# Redesigning a minibinder against a CopG domain protein

The target is a ribbon-helix-helix protein CopG domain-containing protein from Geminocystaceae.

Target sequence: MKKKLFTPIYDENKVRFNLSIDPRLKQKLEELKAKNDISISERVEALYRQHQKIIEGIEVPQSLFLRRKGQRGVGMYSENQQVRVTCGIHITPSAKKFLELSAKQKGTDCSKLIELALKQIYD

Starting binder: SPEREEREIRDAARVIFGYLRGGGDRETGRAILSNVYPPERAERIWRRVEEAEARAAAEEEEQ

Folding the sequences together gives this model.
Amino acid sequence: MKKKLFTPIYDENKVRFNLSIDPRLKQKLEELKAKNDISISERVEALYRQHQKIIEGIEVPQSLFLRRKGQRGVGMYSENQQVRVTCGIHITPSAKKFLELSAKQKGTDCSKLIELALKQIYD
Amino acid sequence: SPEREEREIRDAARVIFGYLRGGGDRETGRAILSNVYPPERAERIWRRVEEAEARAAAEEEEQ
Repeated sequence: MKKKLFTPIYDENKVRFNLSIDPRLKQKLEELKAKNDISISERVEALYRQHQKIIEGIEVPQSLFLRRKGQRGVGMYSENQQVRVTCGIHITPSAKKFLELSAKQKGTDCSKLIELALKQIYD
Repeated sequence: SPEREEREIRDAARVIFGYLRGGGDRETGRAILSNVYPPERAERIWRRVEEAEARAAAEEEEQ
């Protein structure tokens, strides 16, 4: 009898997916890619295939304040705007759907969920 | 459209089934659906997940 495999791999063509994440996290992931030849795409795919428990356990701090109302109406916004960078990746539709559903369940967006999870694993 | 709704139900069920097969918590998988979809659709999706589980179990018995 074969050993039980981790999450079944569907035969899926990958689709393009754009992340908006903390530039320092992107730099860390690029450093890891250079070190062990595992791309950012592969690490995001693994959140579905290998790190579902981390996604399940992510606590999203005050998701209602992640997007500031009236962007100039709160002094903190004008003083501490953090630029996010776009990171284009390719992942399976199943991984994308899982991350989107999980983000909705937690009241956040997909990029923020992925950022929090990757920081927990690789930061 | 009915075709788009059926595709959505099938796709969501496939994803939750994969989550459970990977060791995901069953209560959490169901909660994901109930927080994202209207109750009737969440229930239809969950039924489809249960059908996939039954098919997988039957296949394992044949081997």

Every structure and outcome here was predicted by computer, and none was measured in an experiment.

## Design 1: I32G

Ile32, in the binder's second helix, rested against the target's Leu101 and Gln105. With I32G, the design came out far behind the starting binder in the prediction. It could not be placed reliably on the target, probably because glycine removed a hydrophobic contact and also made the helix more flexible.

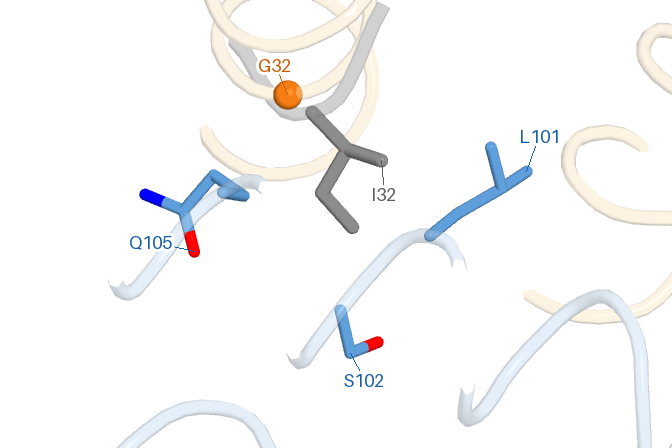
I32G overlaid on the earlier pose, with the old side chain in gray, the new residue in orange and the target's Leu101, Ser102 and Gln105 in blue. Throughout, dashed lines are the polar contacts of just the one model drawn; the text counts only contacts that most of the models share.

## Design 2: V15Y, F17M and G23E

In the first helix, binder Val15 packed against the target's Ser94, Lys97 and Phe98 and made a backbone hydrogen bond to its Tyr48. Binder Phe17 only grazed target Tyr10, as Gly23 did target Gln52 and Lys53. Together, V15Y, F17M and G23E were predicted to make binding far weaker, and no dependable pose emerged. Tyrosine may have been too large for the valine's site, though that change was not tested alone.

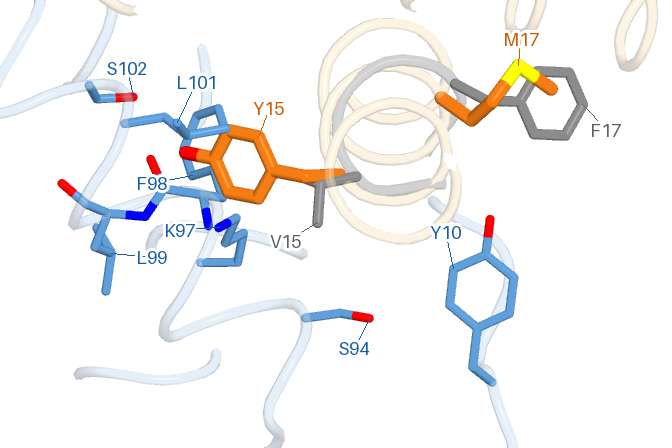
V15Y and F17M on the earlier pose, near target Tyr10, Ser94, Lys97 and Phe98.

## Design 3: I32F

I32F put an aromatic ring where the binder's isoleucine met the target's Leu101 and Gln105. This design was inferior to the start by the score, and its position on the target was uncertain. Since glycine had also lost ground, the site seemed to suit a medium-sized aliphatic side chain.

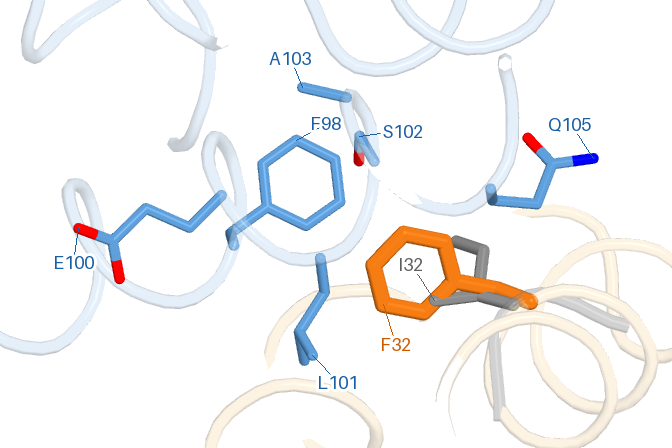
I32F on the earlier pose, among target Phe98, Leu101, Ser102 and Gln105.

## Design 4: A31S

A31S added a hydroxyl to binder Ala31, a second-helix residue that scarcely reached the target's Gln105. The modelled interface improved greatly, and this became the running best. Ser31 still made only glancing contact with that glutamine. A polar group could plausibly suit the neighboring amide, but the contacts did not explain so large a gain.

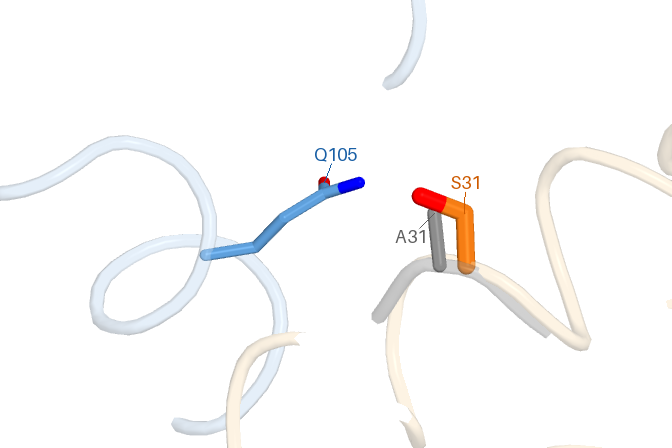
A31S beside the target's Gln105.

## Design 5: R14T, Y19F and D25E

Binder Arg14 lay against target Tyr10 and formed a salt bridge with target Glu12. Binder Tyr19 contacted the target's Gln52 and Phe98 and hydrogen-bonded to its Glu56, while binder Asp25 held a negative charge near that same glutamate. With R14T, Y19F and D25E, the design was expected to be a weaker binder than the running best.

Thr14 only brushed target Tyr48 and Ser94, and Phe19 kept the packing but lost the hydrogen bond. Glu25 gained a salt bridge to target Lys53 and leaned on Glu56, apparently too little to offset those losses.

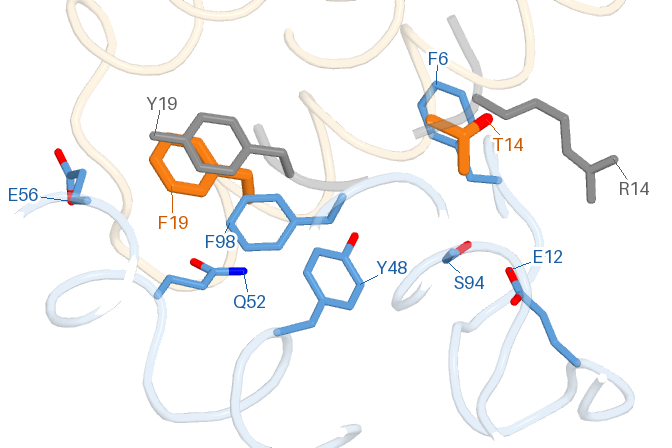
Y19F and R14T with target Glu12, Tyr48, Gln52, Glu56 and Phe98.

## Design 6: T28N

Thr28, in the binder's second helix, both touched and hydrogen-bonded to the target's Glu56. The T28N design came out far ahead in the prediction, so the change was kept alongside A31S. Asn28 stayed against Glu56 but now hydrogen-bonded to target Gln105. Its longer side chain, able to donate and accept hydrogen bonds, probably helped by spanning two target helices.

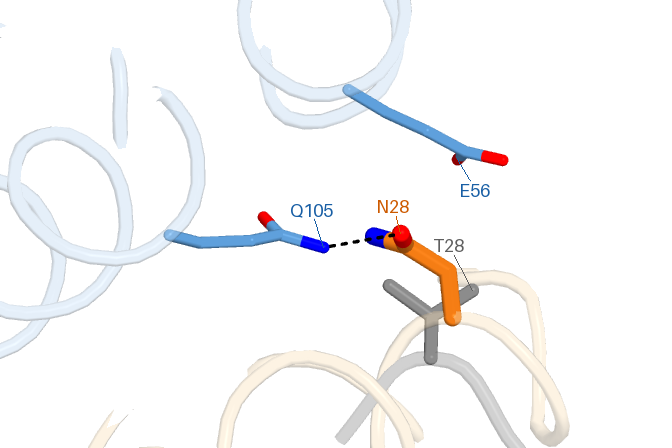
T28N with the target's Glu56 and Gln105.

## Design 7: Y19D

Y19D replaced the binder tyrosine that sat against target Gln52 and Phe98 and hydrogen-bonded to target Glu56. The modelled interface deteriorated sharply. Asp19 still touched the first two residues, but the hydrogen bond was gone and its carboxylate lay near that of Glu56. Charge repulsion and the loss of the broad ring were the likely costs.

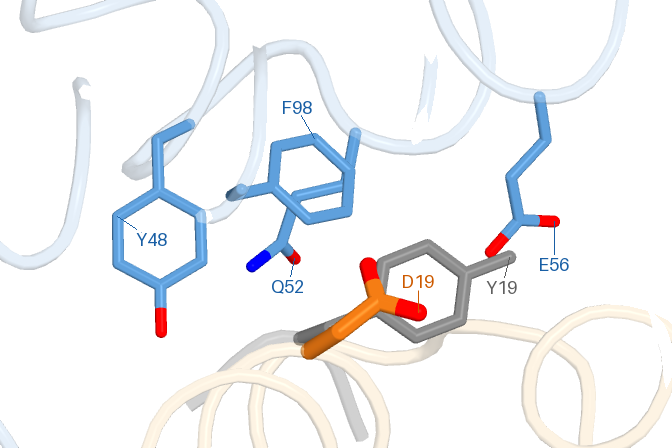
Y19D among target Tyr48, Gln52, Glu56 and Phe98.

## Design 8: G22D

At the end of the binder's first helix, Gly22 had only marginal contact with the target's Gln52. G22D left predicted binding about the same, and the running best stood. Asp22 formed a salt bridge with target Arg49, but binder Arg21 now also lay near that positive charge. The attraction and repulsion may have cancelled.

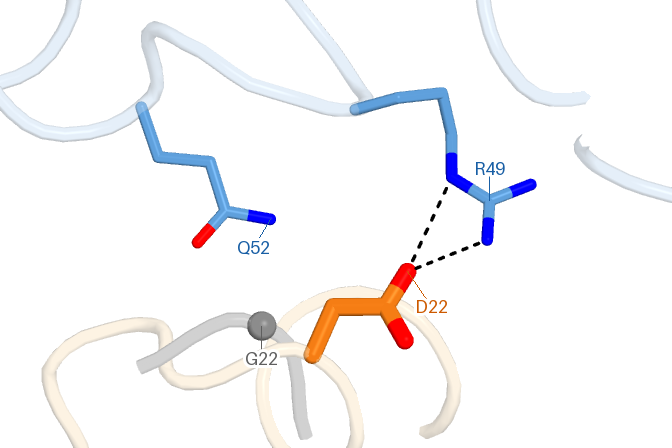
G22D near the target's Arg49 and Gln52.

## Design 9: A12D, G22D and N35K

Here G22D was combined with A12D and N35K. Binder Ala12 had no consistent target partner, Gly22 grazed target Gln52, and Asn35 rested on target Gln105. The design was predicted to bind more tightly, and all three changes joined the running best.

Asp12 took over the salt bridge to target Lys97 from binder Glu8. Asp22 made a backbone hydrogen bond to Gln52 this time, and Lys35 kept the Gln105 contact. Around target Glu56, binder Tyr19 added packing and binder Asp25 exchanged a charge conflict for a backbone hydrogen bond, although binder Gly23 lost one to target Lys53. The gain may have come from this wider adjustment and could not be assigned to one change.

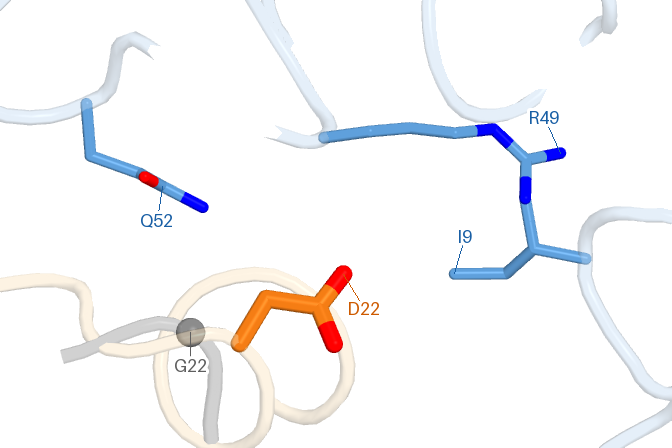
G22D with target Ile9, Arg49 and Gln52.

## Design 10: Y37S

Tyr37, in the loop after the binder's second helix, leaned on the target's Leu101. Y37S made the design far inferior by the score and left it without a trustworthy pose. Serine retained a hydroxyl but no ring, which suggested that the ring mattered, either for covering the leucine or for supporting the binder's own fold.

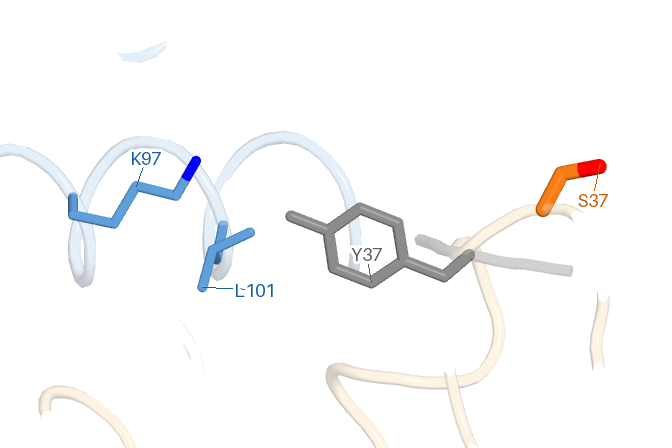
Y37S on the earlier pose, next to target Lys97 and Leu101.

## Design 11: N28I, I32T and K35H

N28I, I32T and K35H altered second-helix binder residues that all met the target's Gln105. Asn28 hydrogen-bonded to it and touched target Glu56, while Ile32 also contacted target Leu101. The result was expected to be a much weaker binder, and its placement was unresolved. Isoleucine could not supply the amide's hydrogen bond and threonine offered less hydrophobic surface, but any of the three changes could have contributed.

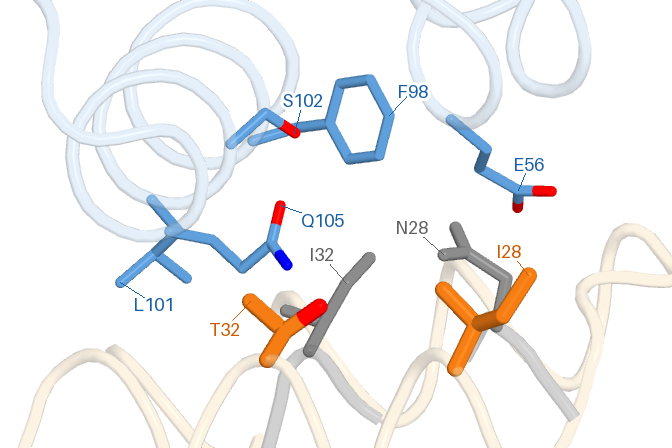
I32T and N28I with target Glu56, Phe98, Leu101 and Gln105.

## Design 12: A13E, R14A and N28T

In the running best, Ala13 lightly touched the target's Phe6, Arg14 now packed against that ring, and Asn28 linked target Glu56 and Gln105. With A13E, R14A and N28T, the design fell far behind in the prediction and gave no reliable complex. Undoing the favorable T28N change was a likely contributor, although the shortened side chain at 14 or the new charge at 13 may also have hurt.

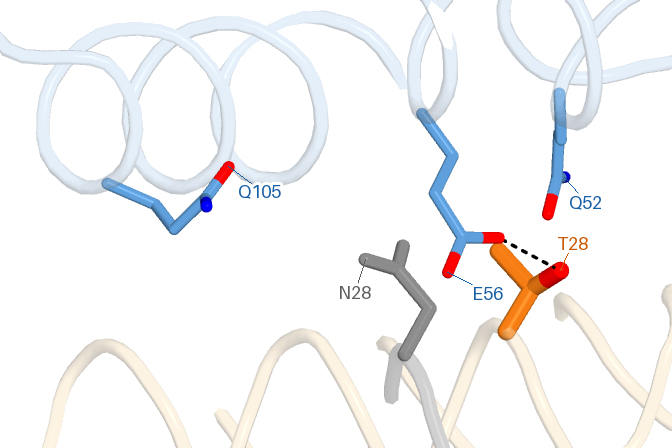
N28T near target Gln52, Glu56 and Gln105.

## Design 13: R21F, D22T and V36L

Binder Arg21 lay against target Lys4 despite their like charges, Asp22 made a backbone hydrogen bond to target Gln52, and Val36 contacted target Leu101 and Lys104. After R21F, D22T and V36L, the modelled interface deteriorated greatly.

Phe21 hardly reached target Phe6, Thr22 added a hydrogen bond to Gln52, and Leu36 kept the valine's partners. Binder Arg14 and Lys35 gained hydrogen bonds to the target's Ser94 and Gln105 backbone, respectively. However, binder Phe17, Ser31 and Ile32 lost their respective contacts with target Phe6, Gln105 and Leu101. The new polar bonds apparently did not make up for a disturbed fit.

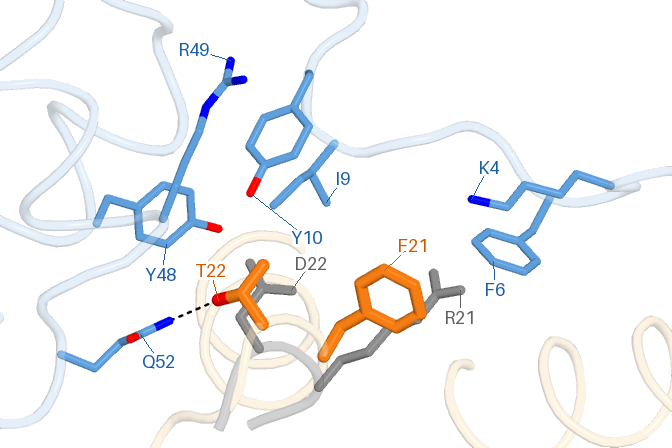
D22T and R21F with target Lys4, Phe6, Arg49 and Gln52.

## Design 14: Y19I

Y19I substituted a branched aliphatic residue for binder Tyr19, which touched the target's Gln52, Glu56 and Phe98 and hydrogen-bonded to the glutamate. Predicted binding was far weaker. Ile19 kept Gln52 and Phe98 but lost Glu56. Binder Val15 and Asp22 also lost their backbone hydrogen bonds, and Phe17 came off target Phe6, suggesting that the tyrosine helped position the whole first helix.

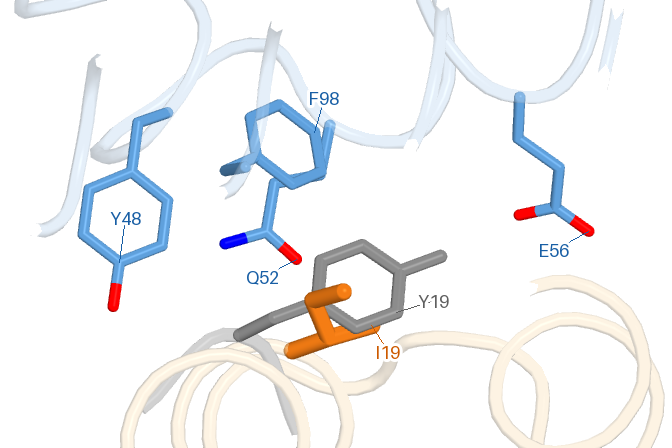
Y19I among target Tyr48, Gln52, Glu56 and Phe98.

## Design 15: Y19F

Y19F, now on its own, removed just the hydroxyl from the binder tyrosine bonded to target Glu56. The design came out far behind the running best in the prediction. Phe19 still met target Gln52 and Phe98, but the Glu56 contacts vanished, along with the same first-helix contacts lost with isoleucine. A ring alone was not enough, which pointed to the hydroxyl's hydrogen bond as the feature all three replacements lacked.

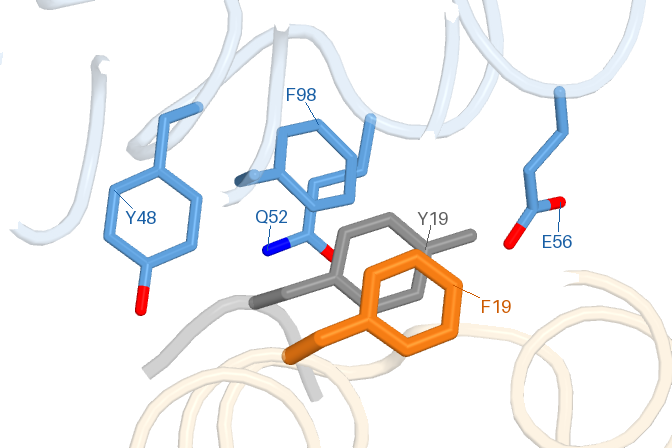
Y19F with target Tyr48, Gln52, Glu56 and Phe98.

## Design 16: F17R

F17R introduced a positive charge where binder Phe17 lay against the target's Phe6. By the score, the design was about level with the running best, and the change was not kept. Arg17 only skimmed target Tyr10, so the lost aromatic contact probably contributed little by itself.

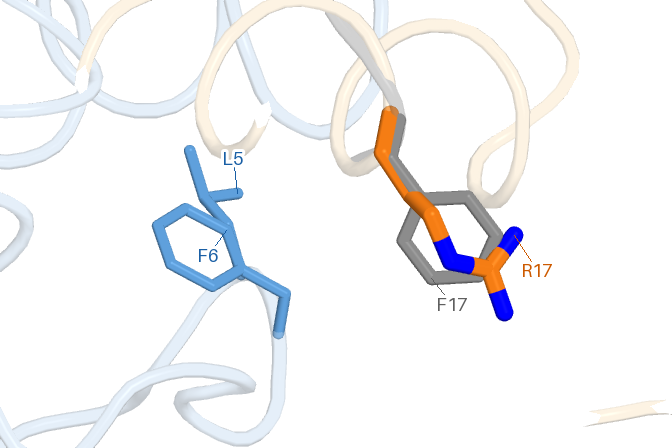
F17R near the target's Leu5 and Phe6.

## Design 17: R55Q

Arg55, in the binder's third helix, rested on the target's Leu5. With R55Q, predicted binding was essentially unchanged, and the arginine stayed. Gln55 had no persistent target contact, suggesting that this contact with a target loop was dispensable.

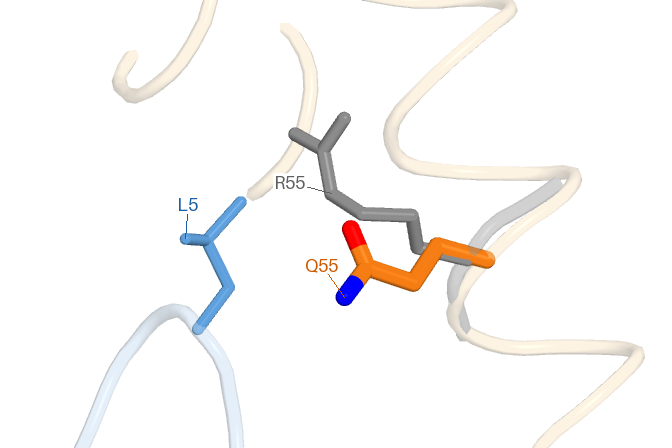
R55Q with the target's Leu5.

## The overall best and what the predictions favor

Design 9 was the overall best, carrying A12D, G22D, T28N, A31S and N35K. It was predicted to bind far more tightly than the start, with a confidently modelled interface.

Final binder: SPEREEREIRDDARVIFGYLRDGGDRENGRSILSKVYPPERAERIWRRVEEAEARAAAEEEEQ

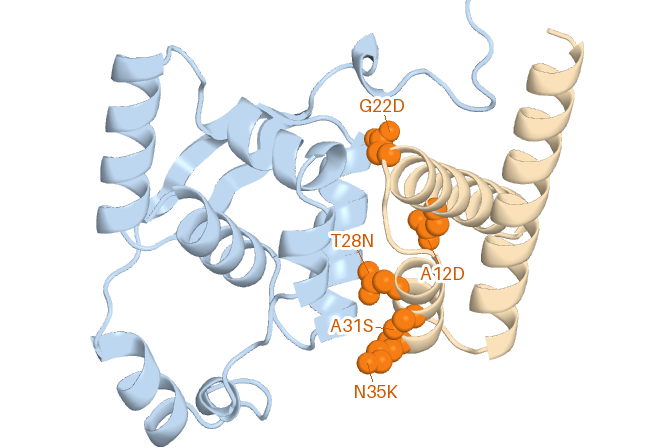
The final complex, with the target in pale blue, the binder in pale orange and side chains that differ from the start as orange spheres.

The predictions favor a binder whose first two helices cover the target's Phe98 and Leu101 and hydrogen-bond to its Glu56 and Gln105. On the binder, single changes support tyrosine at 19 with its hydroxyl intact, a medium aliphatic residue such as isoleucine at 32, and the tyrosine ring at 37. They also favor asparagine at 28 and serine at 31, both of which hydrogen-bonded to target Gln105 in the final model. Evidence for a compact valine at 15, and for Asp12, Asp22 and Lys35 as a set, came only from combined changes. Binder positions 17 and 55 each tolerated the single change tried there.

The predictions argue against removing the hydroxyl at binder position 19 or placing an acid there, using glycine or a bulky ring at 32, and shrinking 37 to serine.